The target was a LuxR family transcriptional regulator from Nitrospirota.

Target sequence: MRTRKKKGQAMEPLQTTESLPFLTSDIDVLTALEQKGLTKREIQVLEWVARGKTNSEIGMILQISPRTASKHLEHIYTKLGVESRTAAVVVFLEMLQESGQIQKAKTRHPPPPYS

Starting antibody Fv, with heavy (HC) and light (LC) chains each numbered sequentially: VH: EVQLQQSGAELVKPGASVKLSCTASGFTIDDYFIHWVKQRPEQGLEWIGRIVIWLGNIKYDPKFQGKATITADTSSNTAYLQLSSLTSEDTAVYYCARPPNDYYWGQGTTLTVSS VL: DIVLTQSQKFMSTSVGDRVSVTCKASQNVNNYLAWYQQKPGQSPKALIYSANKRQSGVPDRFTGSGSGTDFTLTISNVQSEDLAEYFCQQLYISPFTFGGGTKLEIK

Backbone model:
């Protein structure tokens, strides 16, 4: 059993036992990203990109260089079939929206504004 | 070579518990998802659940809530499936699997629950 | 739960033929559908992921197609070693359910 959620008794920064907010929905977006072929590190990078973090900030969070973060993003673009950081975030958010709409059988709501 | 090596066949009495193991070689389970699947000849394949080890994120089919407990030990590179309060309905072959892309299944563990 | 229906439980074919195994989902699963081959006495082997992407080492005579609710595994130039049961699985909405299987016999 190696959950290692505890170590040197340092206070945890996130304070939650759940996944990051984008991945705590009733829809298994984690498995969907797995199905696109994303690795552990690529999923981690994508989640922080979607939260608006820069490569430098991702580097500090994941203890990798900004160049390494950029390299992960290049692989993410290929696996998601996109060519930009913004497009990768859009695909990720669309996965969340599709899963939520389909699984919850959500009531009709107005379409979002054009953006 | 990538492999998932499962523990040997088990013959157990009703009411007991059993812990089945799935040891990875050629990769680190902390970097992947591990799924567990039950197979009975007339009921086909049933997904039990999956674990994302680096997040501590586990999902179960509701039918297996309370019956199955999925855990992992990264120091031994092993995932576990514990089955409790065994009945004849638990007699099956149990597989661990690592999807997708280079998808690997373990060889299966036969569990027989018999008085 | 999403029900996957493989309407043909048994299919019979000959070496060299083309055969199609179908899988229908009770609701949209987008392209999150996998195909597996299970030979007698063996564990399942993955053939296709994401509806149409072939797993590494799988011969190109195996082709997946479809999206949404209707999916097909096509085996062209069937070989004697293709004697197996074929299952679909959806990986879109938990629990990740399987189809009931299609047993392919080679004459």
């Amino acid at each position: 059993m190696r959950t290692r959620k505890k170590k040197g008794q340092a206070m945890e920064p996130l304070q939650t036992t759940e996944s990051l907010p984008f991945l705590t929905s009733d829809i298994d977006v984690l498995t969907a990203l797995e199905q696109k072929g994303l690795t552990k590190r690529e999923i981690q990078v994508l989640e922080w990109v979607a939260r608006g973090k820069t490569n430098s900030e991702i580097g500090m969070i994941l203890q990798i260089s900004p160049r390494t973060a950029s390299k992960h993003l290049e692989h993410i673009y290929t696996k998601l079939g996109v060519e930009s950081r913004t497009a990768a975030v859009v695909v990720f958010l669309e996965m969340l929206q599709e899963s939520g709409q389909i699984q919850k059988a959500k009531t009709r709501h107005p379409p979002p504004p054009y953006s | 070579e990538v492999q998932l090596q499962q523990s040997g066949a088990e013959l157990v009495k009703p009411g007991a518990s059993v812990k089945l193991s799935c040891t990875a070689s050629g990769f680190t389970i902390d970097d992947y998802f591990i799924h567990w699947v039950k197979q009975r000849p007339e009921q086909g394949l049933e997904w039990i659940g999956r674990i994302v080890i680096w997040l501590g994120n586990i999902k179960y089919d509701p039918k297996f809530q309370g019956k199955a407990t999925i855990t992992a030990d990264t120091s031994s590179n092993t995932a576990y499936l514990q089955l409790s309060s065994l009945t004849s309905e638990d007699t099956a072959v149990y597989y661990c699997a690592r999807p997708p892309n280079d998808y690997y299944w373990g060889q299966g563990t036969t569990l027989t629950v018999s008085s | 739960d999403i029900v996957l229906t493989q309407s043909q439980k048994f299919m019979s074919t000959s070496v060299g033929d083309r055969v199609s195994v179908t899988c229908k989902a009770s609701q949209n699963v987008n392209n999150y559908l996998a195909w597996y081959q299970q030979k007698p006495g063996q564990s399942p082997k993955a053939l296709i992921y994401s509806a149409n992407k072939r797993q590494s080492g799988v011969p190109d005579r195996f082709t997946g197609s479809g999206s949404g609710t209707d999916f097909t595994l096509t085996i062209s130039n069937v070989q004697s070693e293709d004697l197996a049961e074929y299952f679909c699985q959806q990986l879109y909405i938990s629990p990740f359910t399987f189809g009931g299987g299609t047993k392919l016999e080679i004459k």

Every structure and binding outcome that follows was computed, and none was measured.

## Variant 1: HC N57H, LC N28R, LC Y32F

HC Asn57 lay against the target's Leu30, LC Asn28 had no stable contact, and LC Tyr32 rested on the target's Ala32, Gln35 and Lys36. With all three mutated, predicted affinity decreased sharply. No reliable pose emerged, so the loss could not be traced to one mutation.

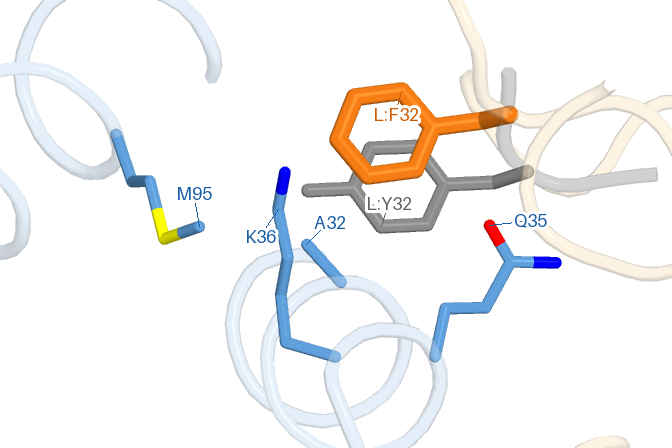
LC Y32F beside target Ala32, Gln35 and Lys36, with the old side chain gray, the new one orange and the target blue. Only one of the repeated predictions is pictured each time, with dashes for its possible hydrogen bonds; some don't hold up in repeat predictions, and the text doesn't count them.

## Variant 2: LC I93S

Ile93, in CDR-L3, made no lasting contact with the target. Changing it to serine was expected to reduce affinity. The serine only grazed the target's Asp28, while HC Trp54 gained contact with target Gln44. These contacts did not explain the decrease.

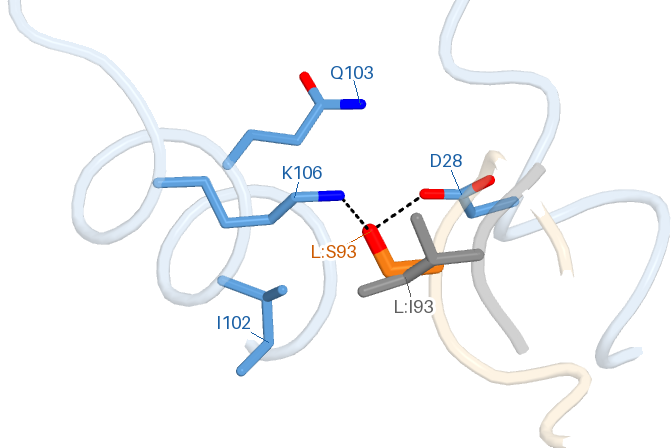
LC I93S near target Asp28, Ile102, Gln103 and Lys106.

## Variant 3: HC W54I, HC P100D, LC Y49H

HC Trp54 covered the target's Lys40 and Ile43, HC Pro100 met its Glu34 and Gln35, and framework LC Tyr49 brushed that same glutamine. Predicted affinity decreased greatly, and the complex could not be modelled with confidence. Losing the broad indole or placing an acid near target Glu34 might each have hurt, but neither was tested alone.

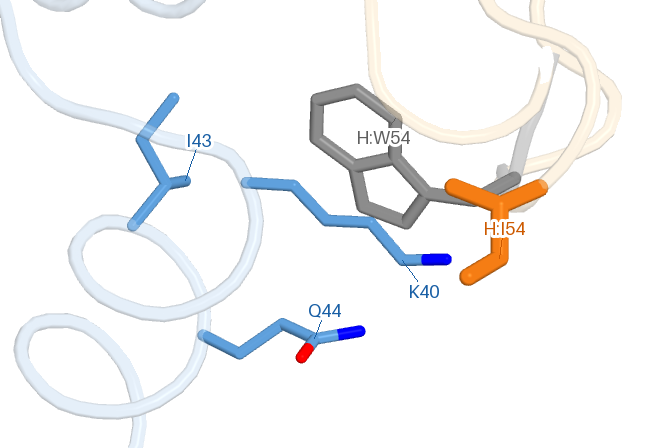
HC W54I, laid onto the earlier pose, with target Lys40, Ile43 and Gln44.

## Variant 4: HC F33G

In CDR-H1, Phe33 pressed against the target's Leu30, Glu34 and Ile43. Removing its side chain increased predicted affinity, and this variant became the baseline.

Glycine hardly reached target Glu34, but the pose shifted. HC Val52 gained target Ile27 and HC Trp54 gained Leu30 and Gln44, while HC Asn57 left Leu30 and HC Pro100 left Glu34. The ring had probably kept CDR-H2 from settling against the target: a residue can make contacts and still be in the way.

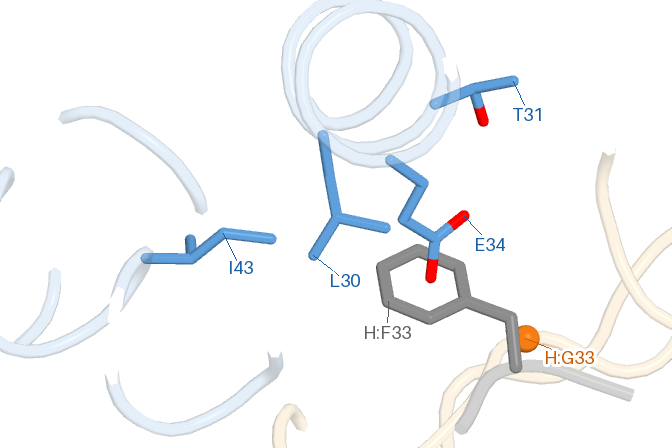
HC F33G with target Leu30, Thr31, Glu34 and Ile43.

## Variant 5: HC D30E

Asp30 of CDR-H1 formed a salt bridge with the target's Lys40. Glutamate, with the same charge and one more methylene, was expected to reduce affinity. The bridge gave way to a glancing contact, suggesting that the pairing depended on length as well as charge.

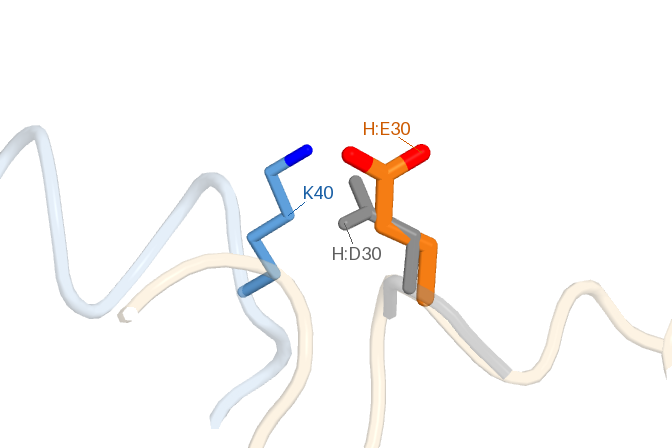
HC D30E beside target Lys40.

## Variant 6: HC N101D, LC S50L, LC S94G

HC Asn101 lay against the target's Gly37, and LC Ser50 hydrogen-bonded to the backbone of target Gln35. LC Ser94 bonded to target Asp28 through its hydroxyl, and to Asp28 and Lys106 through its backbone. Together, the mutations decreased predicted affinity.

HC Asp101 scarcely met Gly37, LC Leu50 touched Gln35 without a hydrogen bond, and LC Gly94 kept only the backbone bond to Asp28. HC Pro99 also lost target Glu34. The missing hydroxyls were a plausible cause, though not an isolated one.

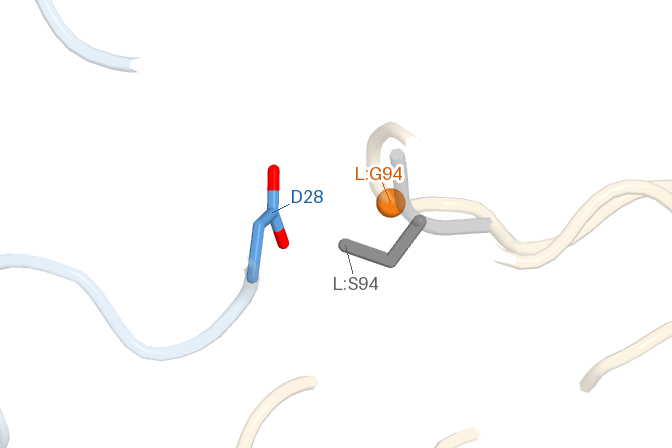
LC S94G beside target Asp28.

## Variant 7: HC D30Y, LC Y49S, LC S94Y

Here the mutations fell on HC Asp30, paired with target Lys40; LC Tyr49, at the edge of target Gln35; and LC Ser94, bonded to target Asp28 and Lys106. A large decrease in predicted affinity followed.

The antibody adopted a different pose, with HC Tyr30 just skimming Lys40, LC Ser49 out of steady contact and LC Tyr94 against Gln35. Replacing small polar anchors with bulky rings may have undone the original fit.

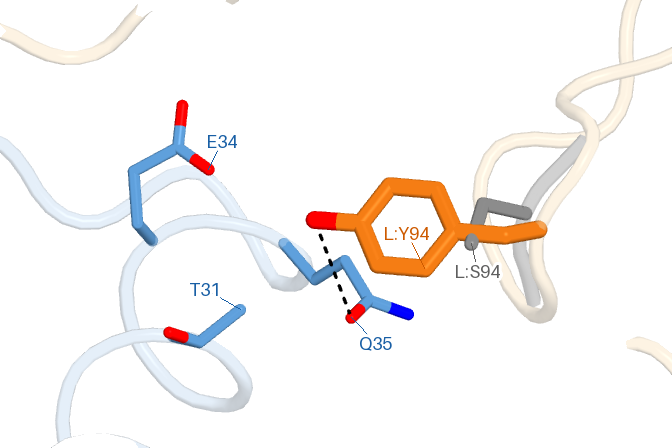
LC S94Y, with the old binder laid onto the new pose, near target Thr31, Glu34 and Gln35.

## Variant 8: LC F96R

Phe96 in CDR-L3 sat against the target's Asp28 and Thr31. Arginine there was expected to reduce affinity.

It hydrogen-bonded to Thr31 but formed no salt bridge with Asp28. The pose shifted, and despite some new contacts elsewhere, HC Arg50 lost its bond to Thr31, and both it and HC Val52 left target Ile27. The new arginine may have competed with HC Arg50, whereas the neutral ring had complemented it.

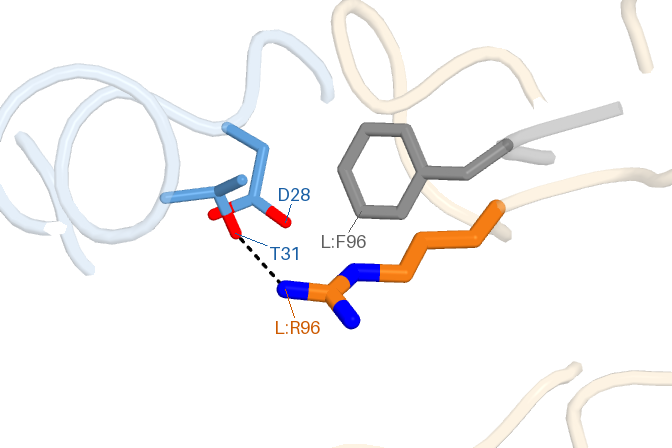
LC F96R with target Asp28 and Thr31.

## Variant 9: HC L55F

In the baseline, Leu55 of CDR-H2 touched the target's Leu23. With phenylalanine, predicted affinity decreased steeply. The ring kept Leu23 and reached target Leu30, but HC Val52 lost target Ile27 and LC Ser94 lost its bond to target Lys106. The rigid ring perhaps gained its contact by disturbing the surrounding fit.

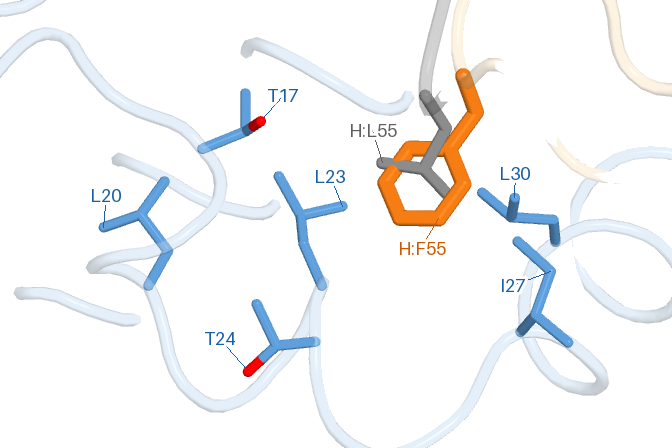
HC L55F among target Leu20, Leu23, Thr24, Ile27 and Leu30.

## Variant 10: HC G33L, HC V52Y, LC L33D

HC Gly33 and LC Leu33 had only marginal contact with the target, at Glu34 and Gln35 respectively, while HC Val52 nestled against its Ile27 and Leu30. The combination was expected to reduce affinity severely, and it yielded no trustworthy pose. Crowding on the heavy chain was one possible cause; a charge at a normally buried light-chain position was another.

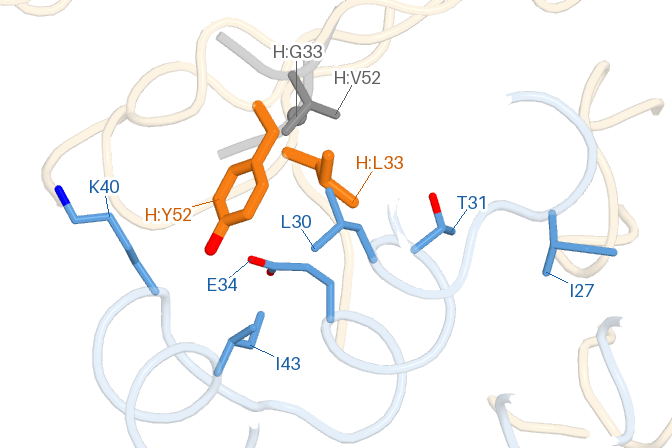
HC V52Y and HC G33L near target Ile27, Leu30, Glu34 and Ile43.

## Variant 11: HC P99L

Pro99 in CDR-H3 rested on the target's Glu34. Leucine increased predicted affinity and joined HC F33G in the baseline.

The leucine itself made little contact with Glu34. However, HC Pro100 gained target Thr31 and Glu34, and HC Asn101 also reached Glu34, although LC Ser50 lost its bond to target Gln35. Releasing proline's backbone constraint probably let the loop lie more closely along the target helix.

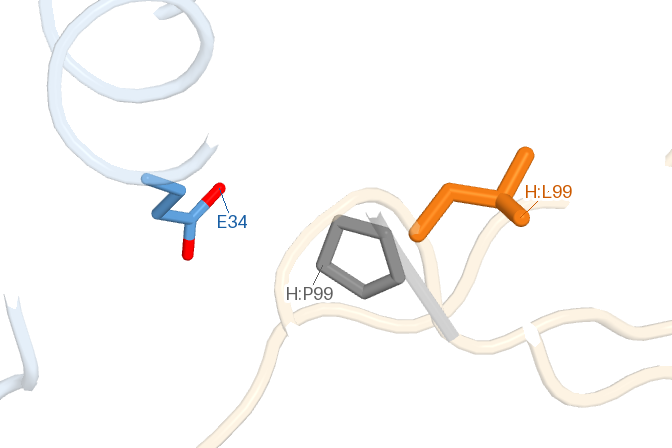
HC P99L beside target Glu34.

## Variant 12: HC G33T

By now HC Gly33 had no consistent target contact. Threonine in its place decreased predicted affinity.

It hydrogen-bonded to the target's Glu34, and LC Asn30 gained a bond to target Glu98, but HC Arg50 lost its salt bridge to Glu34 and its bond to target Thr31. As with phenylalanine, a side chain here seemed to obstruct better contacts nearby.

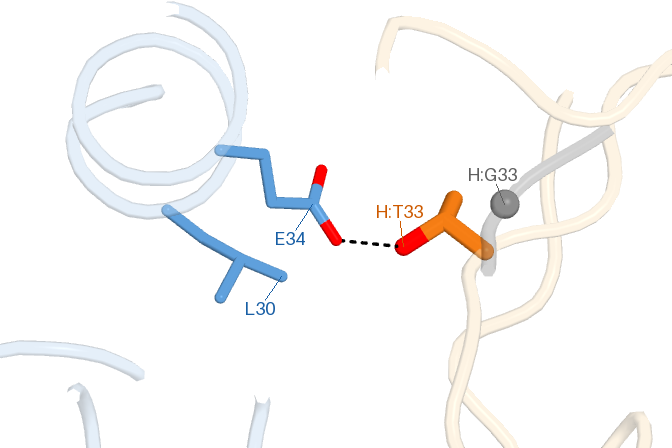
HC G33T with target Leu30 and Glu34.

## Variant 13: HC N57D

Asn57 of CDR-H2 hydrogen-bonded to the backbone of target Thr24 and lay against target Ile27. The similarly shaped aspartate was expected to reduce affinity substantially.

It still touched Thr24, but without the bond. The pose shifted, HC Arg50 let go of target Thr31 and Glu34, and HC Asn101 also left Glu34. This pose probably relied on the amide as a hydrogen-bond donor, a role that aspartate could not fill.

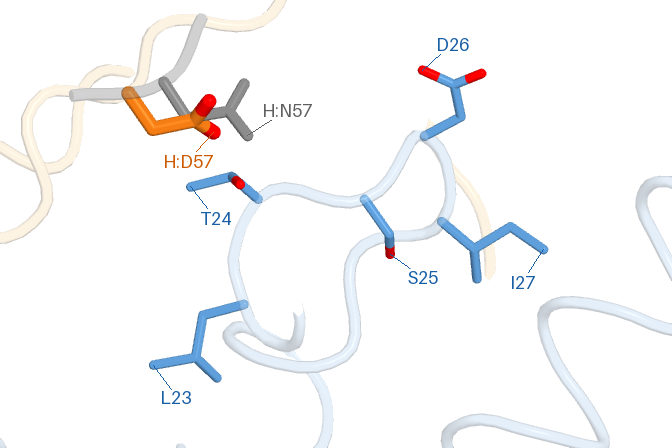
HC N57D near target Leu23, Thr24, Asp26 and Ile27.

## Variant 14: LC S94T

LC Ser94 was bonded to the target's Asp28 and Lys106. Adding a methyl group to make threonine brought a large decrease in predicted affinity.

Of those bonds, only the backbone link to Lys106 survived. The pose shifted, again separating HC Arg50 from target Thr31 and Glu34. The branched side chain likely could not present its hydroxyl to Asp28 as serine had.

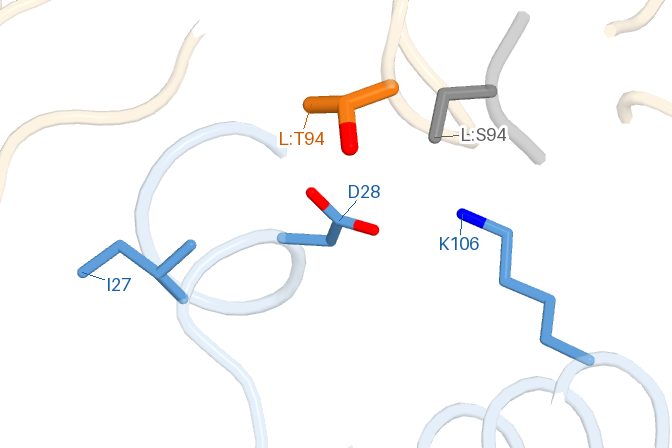
LC S94T with target Ile27, Asp28 and Lys106.

## Variant 15: HC W54Y

Trp54 of CDR-H2 spanned the target's Leu30, Lys40, Ile43 and Gln44. Tyrosine was expected to reduce affinity drastically, and no dependable pose was found. Aromatic character alone appeared insufficient, presumably because the smaller, more polar ring could not cover the same surface.

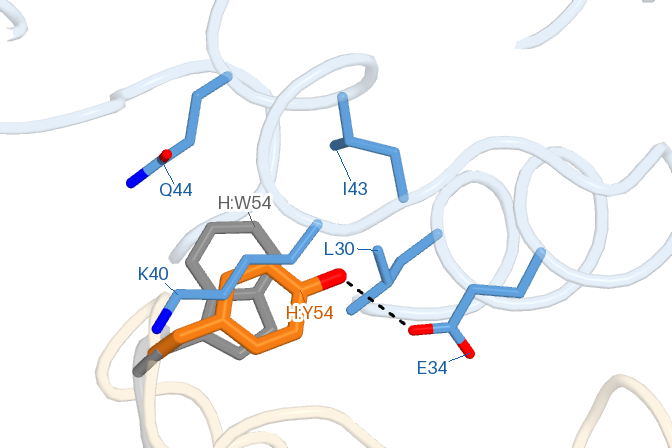
HC W54Y with target Leu30, Lys40, Ile43 and Gln44.

## Variant 16: HC L55K, HC N57D, HC P100Y

HC Leu55 touched the target's Leu23 and Thr24, HC Asn57 engaged its Thr24 and Ile27, and HC Pro100 lay along its Thr31, Glu34 and Gln35. Predicted affinity increased, and all three mutations entered the baseline.

In a shifted pose, HC Lys55 formed a salt bridge with target Glu47 and, like HC Asp57, leaned on target Leu30. HC Tyr100 covered target Glu34, Gly37 and Leu38, hydrogen-bonding to the Gly37 backbone. HC Arg50 switched its salt bridge from target Glu34 to Asp28, and the HC Gly33 backbone bonded to Glu34.

No single mutation could be credited. HC N57D, unfavorable alone, was perhaps tolerated because this pose no longer needed the bond to target Thr24.

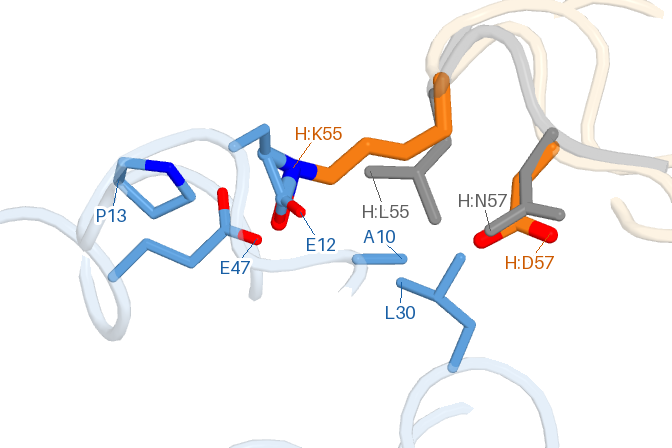
HC L55K and HC N57D, with the old binder laid onto the new pose, near target Leu30 and Glu47.

## Variant 17: HC N101R

Asn101 in CDR-H3 now had no persistent target contact. Arginine left predicted affinity essentially unchanged and was not kept.

It bonded to the backbone of target Lys36 and touched Gly37, but came close to the target's positively charged Lys79, while LC Tyr92 lost a backbone bond to target Asp28. Gains and costs may have cancelled.

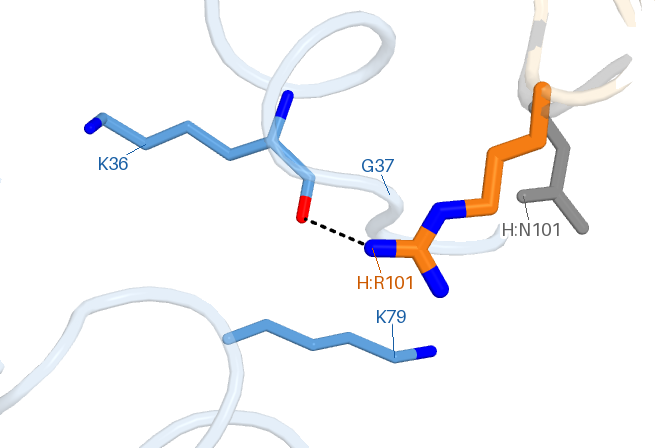
HC N101R near target Lys36, Gly37 and Lys79.

## What the predictions favored

The best design was variant 16, carrying HC F33G, L55K, N57D, P99L and P100Y with the original light chain. Its interface was confidently modelled, and its predicted affinity had increased greatly from the start.

Final sequence: VH: EVQLQQSGAELVKPGASVKLSCTASGFTIDDYGIHWVKQRPEQGLEWIGRIVIWKGDIKYDPKFQGKATITADTSSNTAYLQLSSLTSEDTAVYYCARLYNDYYWGQGTTLTVSS VL: DIVLTQSQKFMSTSVGDRVSVTCKASQNVNNYLAWYQQKPGQSPKALIYSANKRQSGVPDRFTGSGSGTDFTLTISNVQSEDLAEYFCQQLYISPFTFGGGTKLEIK

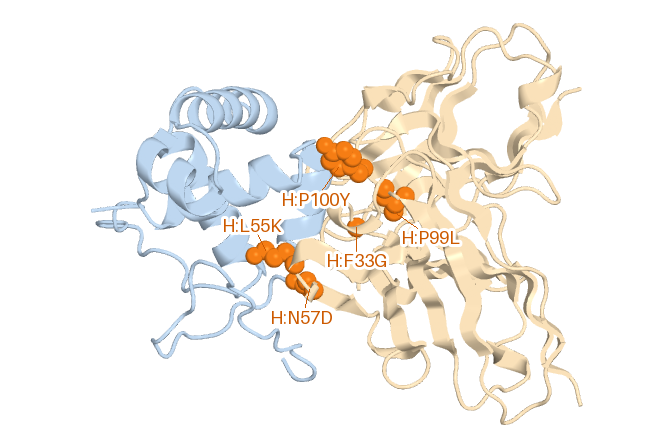
The final complex, with the target pale blue, the binder pale orange and the side chains that differ from the start as orange spheres.

The predictions favored matching the target's charges at the right reach: HC Asp30 and Asp31 for its Lys40, HC Arg50 for its Asp28 and, in the final pose, HC Lys55 for its Glu47. They favored a broad indole at HC 54 over the target's Lys40, Ile43 and Gln44, and a neutral ring at LC 96 against its Asp28 and Thr31. LC Tyr32, LC Ser50 and HC Tyr103 surrounded target Gln35.

Room to settle also seemed to matter. The models preferred glycine at HC 33 and leucine over proline at HC 99, and, as part of a combined change, tyrosine at HC 100 reaching toward target Gly37.

They disfavored phenylalanine or threonine at HC 33, a longer acid at HC 30, a smaller ring at HC 54, phenylalanine at HC 55, aspartate at HC 57 without its companion mutations, and arginine at LC 96. LC Ile93 and Ser94 were best left alone. Against this target, even conservative mutations could be costly in the models, and a new contact was of little use when it displaced those around it.